The surface that the binder covers on its target, a heme-binding protein from Pseudomonadota, combines a largely nonpolar helical face with neighboring strands and loops, and has charged side chains scattered around it.

Target sequence: MALTVTTRHVTTDAARRATEAALEHARTLGISISVAVVDRGGAVLSLVRDNDAPFHTASIAEDKAATAASFGAPTAAFGEALHNMGPVVFHGILQRSRMAAFGGGLPIMHDDERVGGIGVSGGKAEQDEACARAGLDALKA

Starting design, a 90-residue minibinder: SDVQVQVYPNTAYPNTIVVFILVDDNLVAVNQRIDKPDEEAPAGVRDKDGKTPVKIKLKGSDGKDIDITVSVKDGYAYVDVDGKKLVRRL

The predicted pose of the binder on its target:
Amino acid sequence: MALTVTTRHVTTDAARRATEAALEHARTLGISISVAVVDRGGAVLSLVRDNDAPFHTASIAEDKAATAASFGAPTAAFGEALHNMGPVVFHGILQRSRMAAFGGGLPIMHDDERVGGIGVSGGKAEQDEACARAGLDALKA
Amino acid sequence: SDVQVQVYPNTAYPNTIVVFILVDDNLVAVNQRIDKPDEEAPAGVRDKDGKTPVKIKLKGSDGKDIDITVSVKDGYAYVDVDGKKLVRRL
Repeated sequence: MALTVTTRHVTTDAARRATEAALEHARTLGISISVAVVDRGGAVLSLVRDNDAPFHTASIAEDKAATAASFGAPTAAFGEALHNMGPVVFHGILQRSRMAAFGGGLPIMHDDERVGGIGVSGGKAEQDEACARAGLDALKA
Repeated sequence: SDVQVQVYPNTAYPNTIVVFILVDDNLVAVNQRIDKPDEEAPAGVRDKDGKTPVKIKLKGSDGKDIDITVSVKDGYAYVDVDGKKLVRRL
């Protein structure tokens, strides 16, 4: 029996790069956002709120990032899954802290492993996810 | 135990699905690349004891059906995606 495990986490440098790309994409869409990047364990590596984004978007972005990192799933898909599992499951899961069931959170994967999550809040769900995807696309380079 | 399975595209990555599995109040998710399925399953992986396999059909990006079977035994979820087997601890 092994006492410990080794896990991989997205780096702070990668988190900053993803954050900047998401913010740049929001500018092209004409929206103001908060962007959060968390490691595999859900700990914040980067959290930036555009001055014009309402203050509550910062915590929502963090929750989306943490949810995506935890499940390895887009928060839009997570929300659809919970909805289809019924209201008892839906409300039960969402009463847990740091759970968000709106689009805009995407998992960060490396070699098929969860290494973190990115979350965006401030626009419509599809716009938030597009900004998060722009963040992920910046990590492919 | 009650088992529910939901399958969605993982829109963060191409050709990837995410399978949500709920066993009572325990919710987990499994990611699978459908163009590079996981070829390894542990010895002793069996769904012949699973009298509750959940079967799902999805359309792939090429329009072909993707067959997904999920069963749960001894704290593990066993997911079969078009014959490729995955195992996840619940």

The binder lays its first three strands over the target's F71, A73, A77, F78, A81 and M85, while the loop after its first strand reaches toward the target's L106, P107 and M109. Each variant is made from the baseline, the best design up to that point, and compared with it. All structures and outcomes here are computed predictions about the interface, not measurements.

Given A12V/F20W, the variant is expected to fall short of the baseline in binding the target. The binder's loop residue A12 rests against target L106 and P107, and F20, on the second strand, covers target A73, A77, F78 and A81. Both substitutions add bulk where the surfaces already meet, so crowding is plausible, though the variant has no reliable placement to show it.

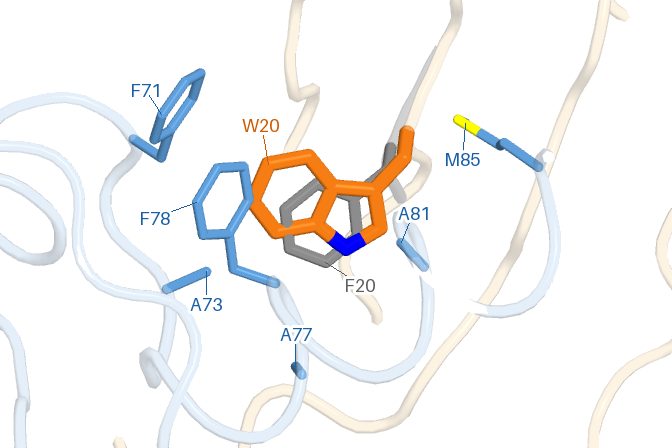
F20W beside target A73, A77, F78 and A81, with the old side chain in gray, the new one in orange and target residues in blue. Dashes in these pictures mark polar contacts in a single prediction; the discussion ignores those that don't recur across predictions.

Scoring A12M/R33N suggests poorer binding to the target. Methionine is much longer than the alanine that fits against target L106 and P107. On the binder's third strand, asparagine removes the positive charge of R33, which grazes target D112. The modelled arrangement is uncertain, and either change could be responsible.

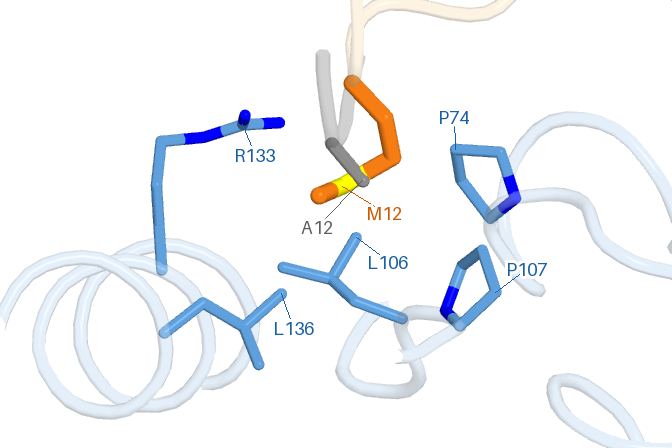
A12M near target L106, P107 and L136.

Introduced into this binder, Q6K/T11S/A12S is a predicted setback for binding. Q6, on the first strand, lies against target A81 and M85, where a charge may be unwelcome. T11 hydrogen-bonds to target E129 and, through its backbone, to R133. Serine keeps a hydroxyl there but drops a methyl, and at position 12 it makes a nonpolar contact polar. No dependable docking emerges.

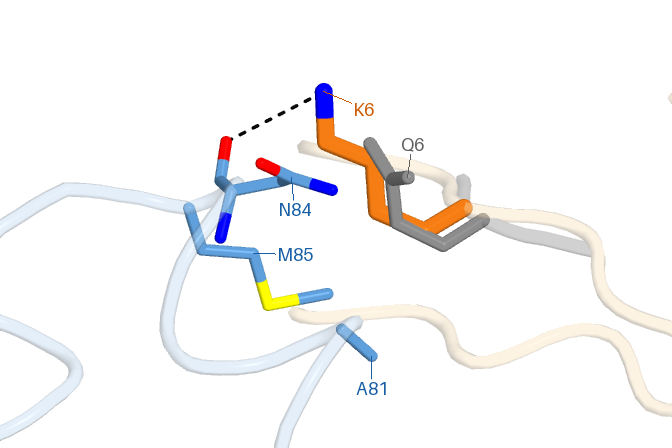
Q6K near target A81, N84 and M85.

With Q4N/V18A/N31D, the variant is expected to bind far less well than the baseline. The first two substitutions shorten binder side chains that touch target M85 and A73, respectively. N31 hydrogen-bonds to the backbone of target G72, and aspartate lacks its amide donor. The new contacts cannot be read with confidence, but all three changes could take something from the interface.

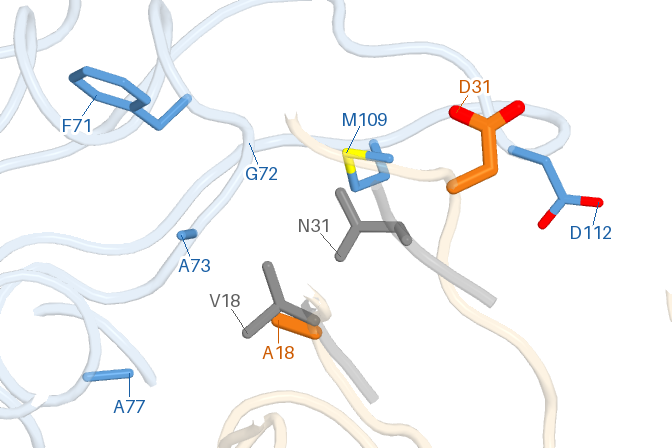
N31D and V18A, overlaid on the earlier design's pose, near target G72, A73 and M109.

Scoring F20A/L27F/A29V suggests much poorer binding. The binder gives up the ring at position 20 while enlarging two third-strand residues: L27, which meets target F71, M85 and I93, and A29, which meets F71. The model finds no convincing fit, so bulk added nearby apparently does not make up for bulk removed.

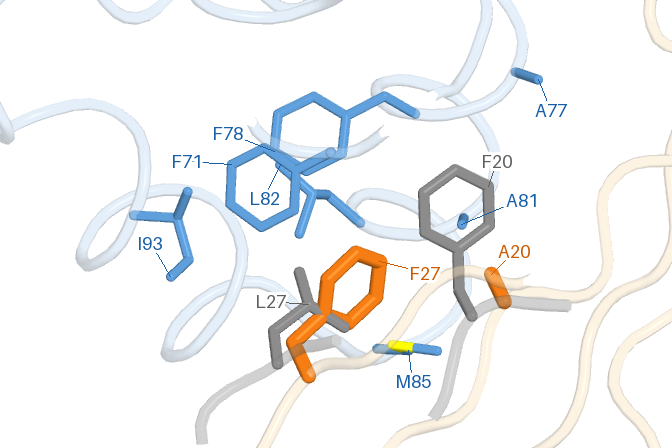
L27F and F20A among target F71, F78, A81 and M85.

F20T/L27I is predicted to be a large setback. Threonine is small and partly polar, a poor match for the nonpolar target patch under the binder's F20. Isoleucine keeps the size of L27 but branches closer to the backbone, which may alter its reach toward target M85. Where this variant would sit remains unclear.

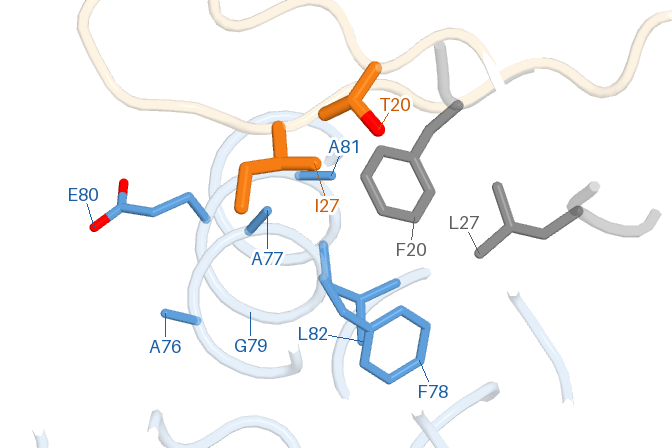
L27I and F20T, superimposed on the earlier design's pose, with target A77, F78, A81 and L82.

Given Q6N/L22P, binding is expected to fall far below the baseline. Asparagine shortens the binder's reach toward target A81 and M85. L22 lies against target M85 and V89, and proline, having no backbone amide hydrogen, could disrupt the second strand itself. With no trustworthy complex, lost contact and a distorted sheet cannot be told apart.

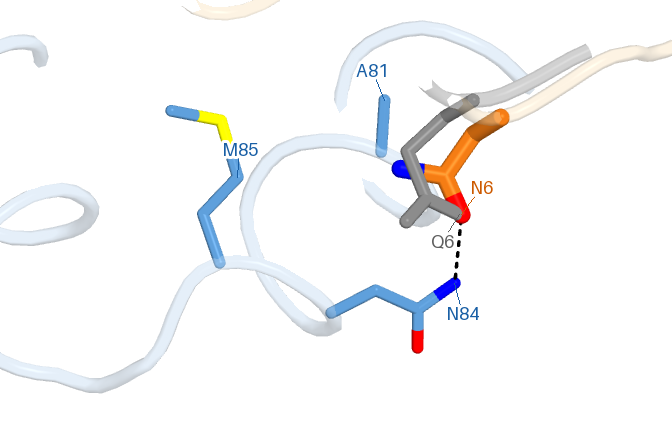
Q6N beside target A81, N84 and M85.

Scoring L22D/P42K suggests much better binding. Binder position 42, in a loop, has no stable target contact as proline, but as lysine it lies along target E80 and forms a salt bridge with it. D22 still touches target M85 and lets go of V89. Nearby, the binder's Q4 gains a hydrogen bond to the backbone of target M85, and Q6 gains one to N84.

The new charge pair is an appealing explanation, although the aspartate may also help the first strand settle into its polar contacts. Neither substitution is tested alone, and both pass into the new baseline.

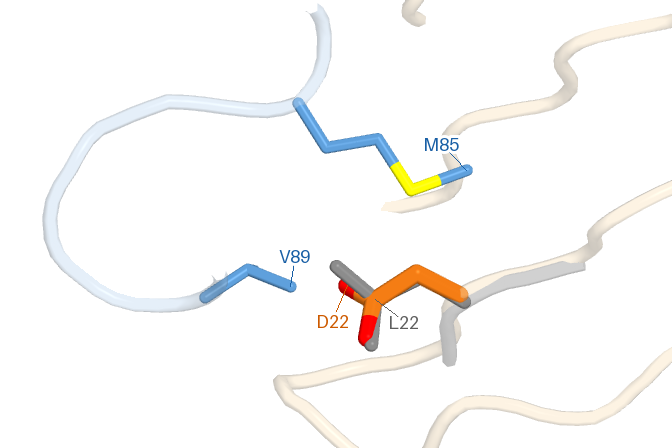
L22D next to target M85 and V89.

Introduced into this baseline, F20L/D22Y/N31S is a severe predicted setback. Leucine keeps binder position 20 nonpolar but lacks the broad ring that covers target A77 and F78. Tyrosine brings a large side chain to the contact with target M85, and serine may be too short to bond with the G72 backbone. The prediction settles on no clear binding mode.

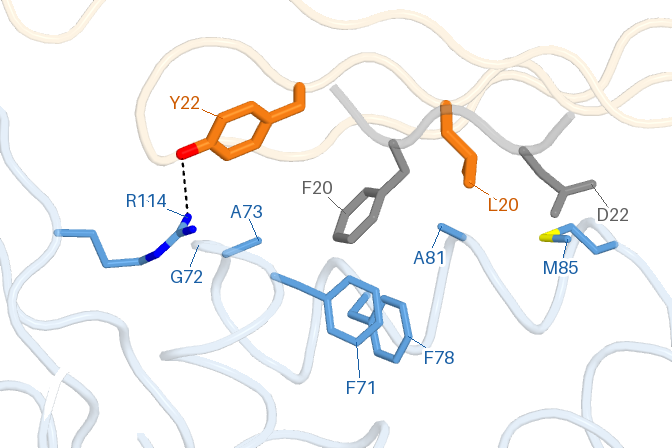
F20L and D22Y with target A73, F78, A81 and M85.

The N10E/A12K/F20Y variant is expected to fall far short of the baseline. It puts two charges in the binder's loop, where N10 touches target P74 and A12 touches L106 and P107, all nonpolar. Tyrosine retains the ring at position 20 but adds a hydroxyl. Burying these groups could be costly, though the placement is too uncertain to confirm that.

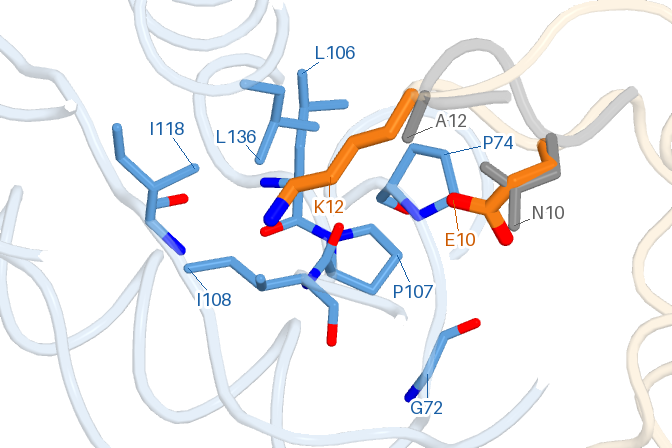
A12K and N10E, mapped onto the earlier design's pose, near target P74, L106 and P107.

Scoring Q4M/A12G/N31T suggests better binding. On the first strand, M4 gives up glutamine's hydrogen bond to the target M85 backbone and rests against both N84 and M85. T31 keeps the bond to the target G72 backbone and adds contact with M109, which suits a side chain bearing both a hydroxyl and a methyl. G12 only brushes target L106, R133 and L136.

Elsewhere, the binder's Q6 trades contact with target M85 for a hydrogen bond to the A81 backbone, and D25 meets target V89. Binder Y13 loses its bond to the target P107 backbone, and L27 leaves target F71. The interface seems to shift as a whole, so no single substitution can take the credit. All three join the baseline.

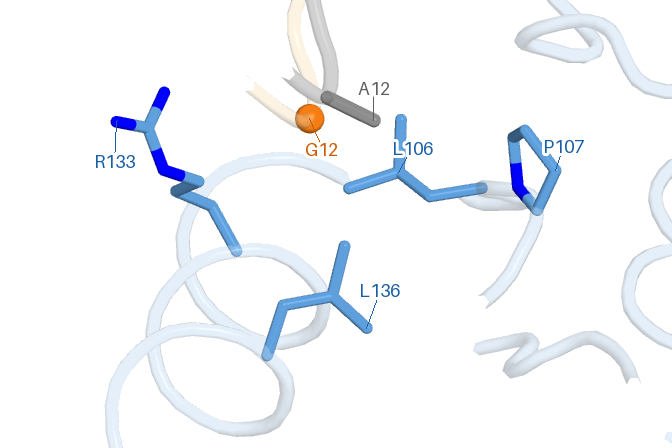
A12G near target L106, P107, R133 and L136.

Q6I/L27F/R33T is a major setback for predicted binding. In the current baseline, the binder's Q6 hydrogen-bonds to target N84 and the A81 backbone, and R33 forms a salt bridge with target D112. Isoleucine and threonine cannot reproduce these interactions, while phenylalanine may crowd target F78 and M85, which L27 now touches. The variant cannot be positioned reliably.

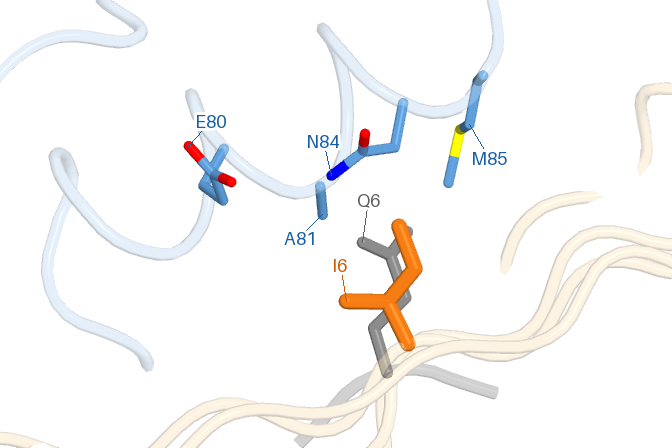
Q6I beside target E80, A81 and N84.

Given N10F/Y13F/F20M, the variant is expected to trail the baseline by a wide margin. The binder's Y13 lies against target M109 and L136 and hydrogen-bonds to the M109 backbone, presumably through the hydroxyl that phenylalanine lacks. F10 adds bulk by target P74, and M20 swaps a rigid ring for a flexible chain. An unresolved binding mode leaves their shares of the loss unknown.

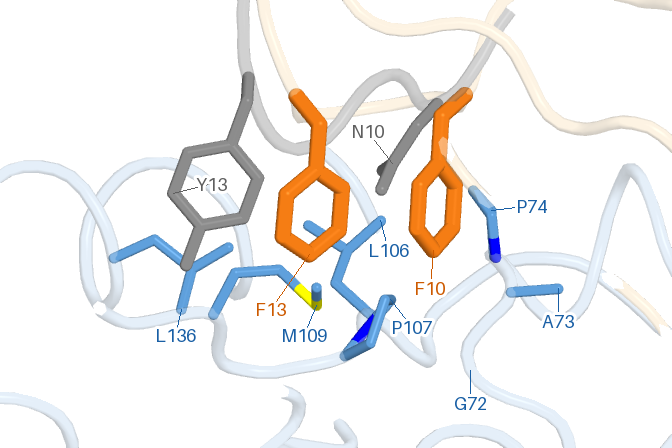
Y13F and N10F, placed on the earlier design's pose, with target P74, P107, M109 and L136.

Scoring Y8K/Y13D suggests far poorer binding. The binder's Y8, on the first strand, spreads over target A77, E80 and A81 and hydrogen-bonds to N84 and the A81 backbone. Lysine might pair with E80 but offers no flat surface, and aspartate removes the ring that meets target M109 and L136. No credible complex forms in the model, plausibly because both tyrosines are gone.

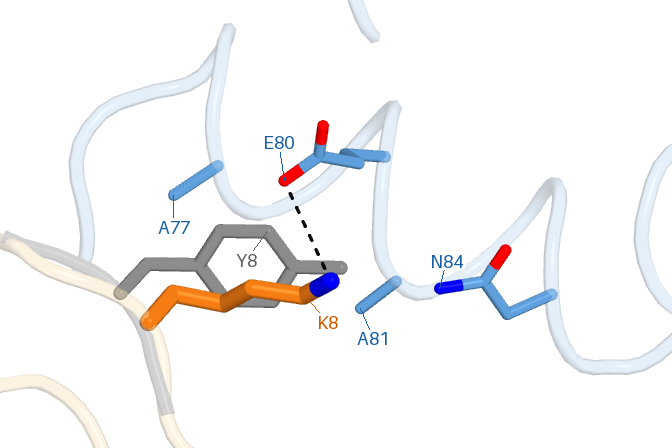
Y8K near target A77, E80, A81 and N84.

Introduced into the baseline, Q6M/F20A is predicted to weaken binding greatly. Methionine is about as long as the binder's Q6 but has no amide for target A81 and N84. Alanine leaves little to cover the target patch from A73 to A81. The docking is doubtful, as it has been in every variant replacing F20.

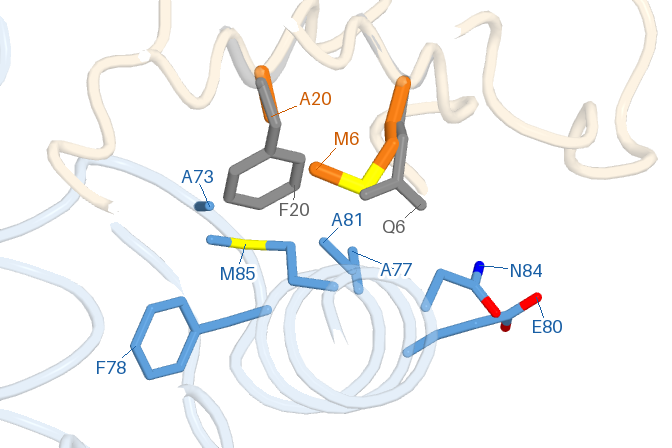
Q6M and F20A, overlaid on the earlier design's pose, among target A73, F78, A81 and N84.

With G12S/Y13D/D22L, expected binding falls well below the baseline. Here the new contacts can be read. The binder's S12 touches target L106 and P107, and L22 regains target V89. Binder L27 picks up target F71 and I93, and A29 also meets F71. However, D13 loses the tyrosine's hold on target M109 and L136 and brings a negative charge near target D112. Binder M4 leaves target N84, and Q6 loses its bonds to A81 and N84.

The recovered nonpolar contact apparently cannot offset these losses. The bond from Q6 to target N84 arrived with D22 and departs with it, hinting at a link, though other substitutions accompany both moves.

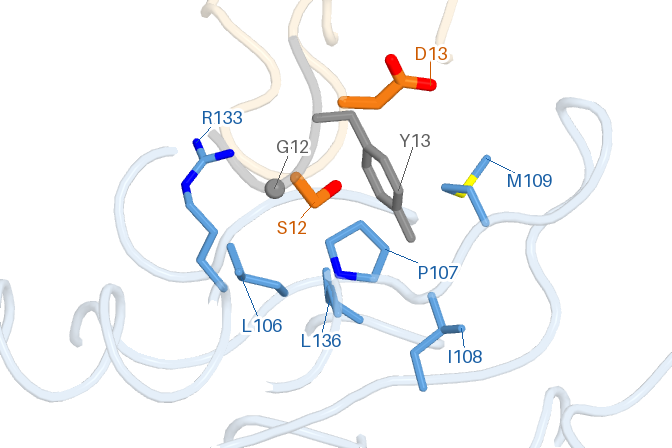
G12S and Y13D near target L106, P107, M109 and L136.

Scoring Q6F/N10D/K55V suggests a steep drop in binding. Phenylalanine cannot make the hydrogen bonds from binder Q6 to target A81 and N84, and aspartate adds a charge beside target P74. K55, on the binder's fifth strand, has no lasting target contact, so contacts say nothing about its part. The variant's position on the target is uncertain.

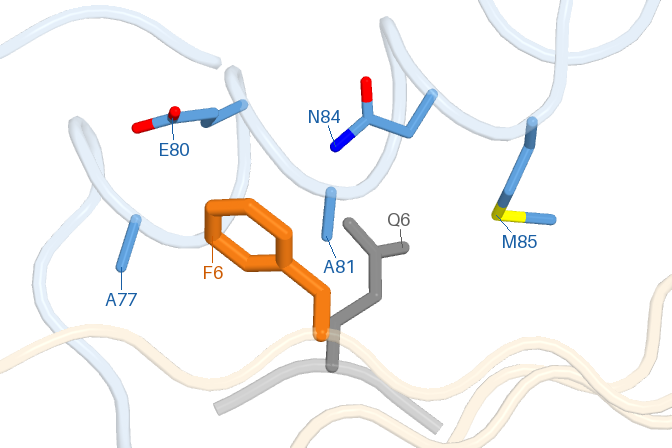
Q6F near target A81, N84 and M85.

Y8L/N10Y/K42Y is a heavy setback for predicted binding. Leucine lacks the ring and hydroxyl that the binder's Y8 presents to the target helix. Tyrosine enlarges position 10 next to target P74, and at position 42 it removes the charge that pairs with target E80. No secure pose results, perhaps in part because both Y8 and K42 help hold E80.

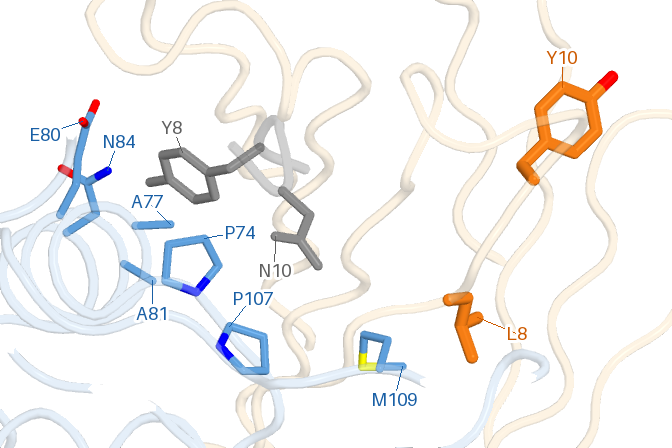
Y8L and N10Y, superimposed on the earlier design's pose, with target P74, A77, E80 and N84.

The best design overall carries Q4M/A12G/L22D/N31T/P42K. It is predicted to bind far better than the starting design, and its interface is modelled with confidence.

Final sequence: SDVMVQVYPNTGYPNTIVVFIDVDDNLVAVTQRIDKPDEEAKAGVRDKDGKTPVKIKLKGSDGKDIDITVSVKDGYAYVDVDGKKLVRRL

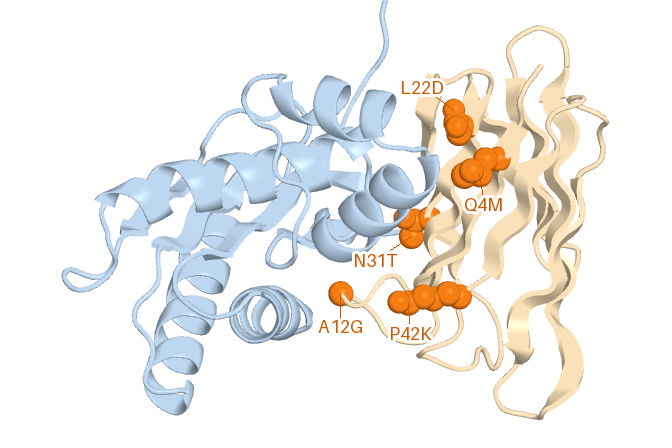
The whole final complex, with the target in pale blue, the binder in pale orange and side chains that differ from the start as orange spheres.

For this target, the predictions favor a nonpolar center surrounded by well-placed polar groups. At the center, the binder's F20 covers target A73, A77, F78 and A81, flanked by V18 and L27. Y8 and Y13 each supply both a ring and hydrogen bonding, the first to the target helix and the second to M109. Q6 offers an amide to target A81 and N84, and N10 and T11 hold the binder's loop against target P74, E129 and R133.

Around the edge, the predictions favor positive side chains at binder positions 42 and 33, facing target E80 and D112. The best combination also has methionine at 4 and aspartate at 22 beside target M85, glycine at 12, and a short hydrogen-bonding threonine at 31 by target G72 and M109. The binder's R88 remains near the like-charged target R114, an untested feature.

The predictions argue against replacing the binder's F20, Q6 or either interface tyrosine, enlarging position 12 beyond alanine, putting proline in the second strand, or bringing a negative charge toward target D112. Because every variant combines substitutions, these preferences rest on patterns across variants, and are best supported at positions 20 and 6, where many different replacements all accompany poorer predicted binding.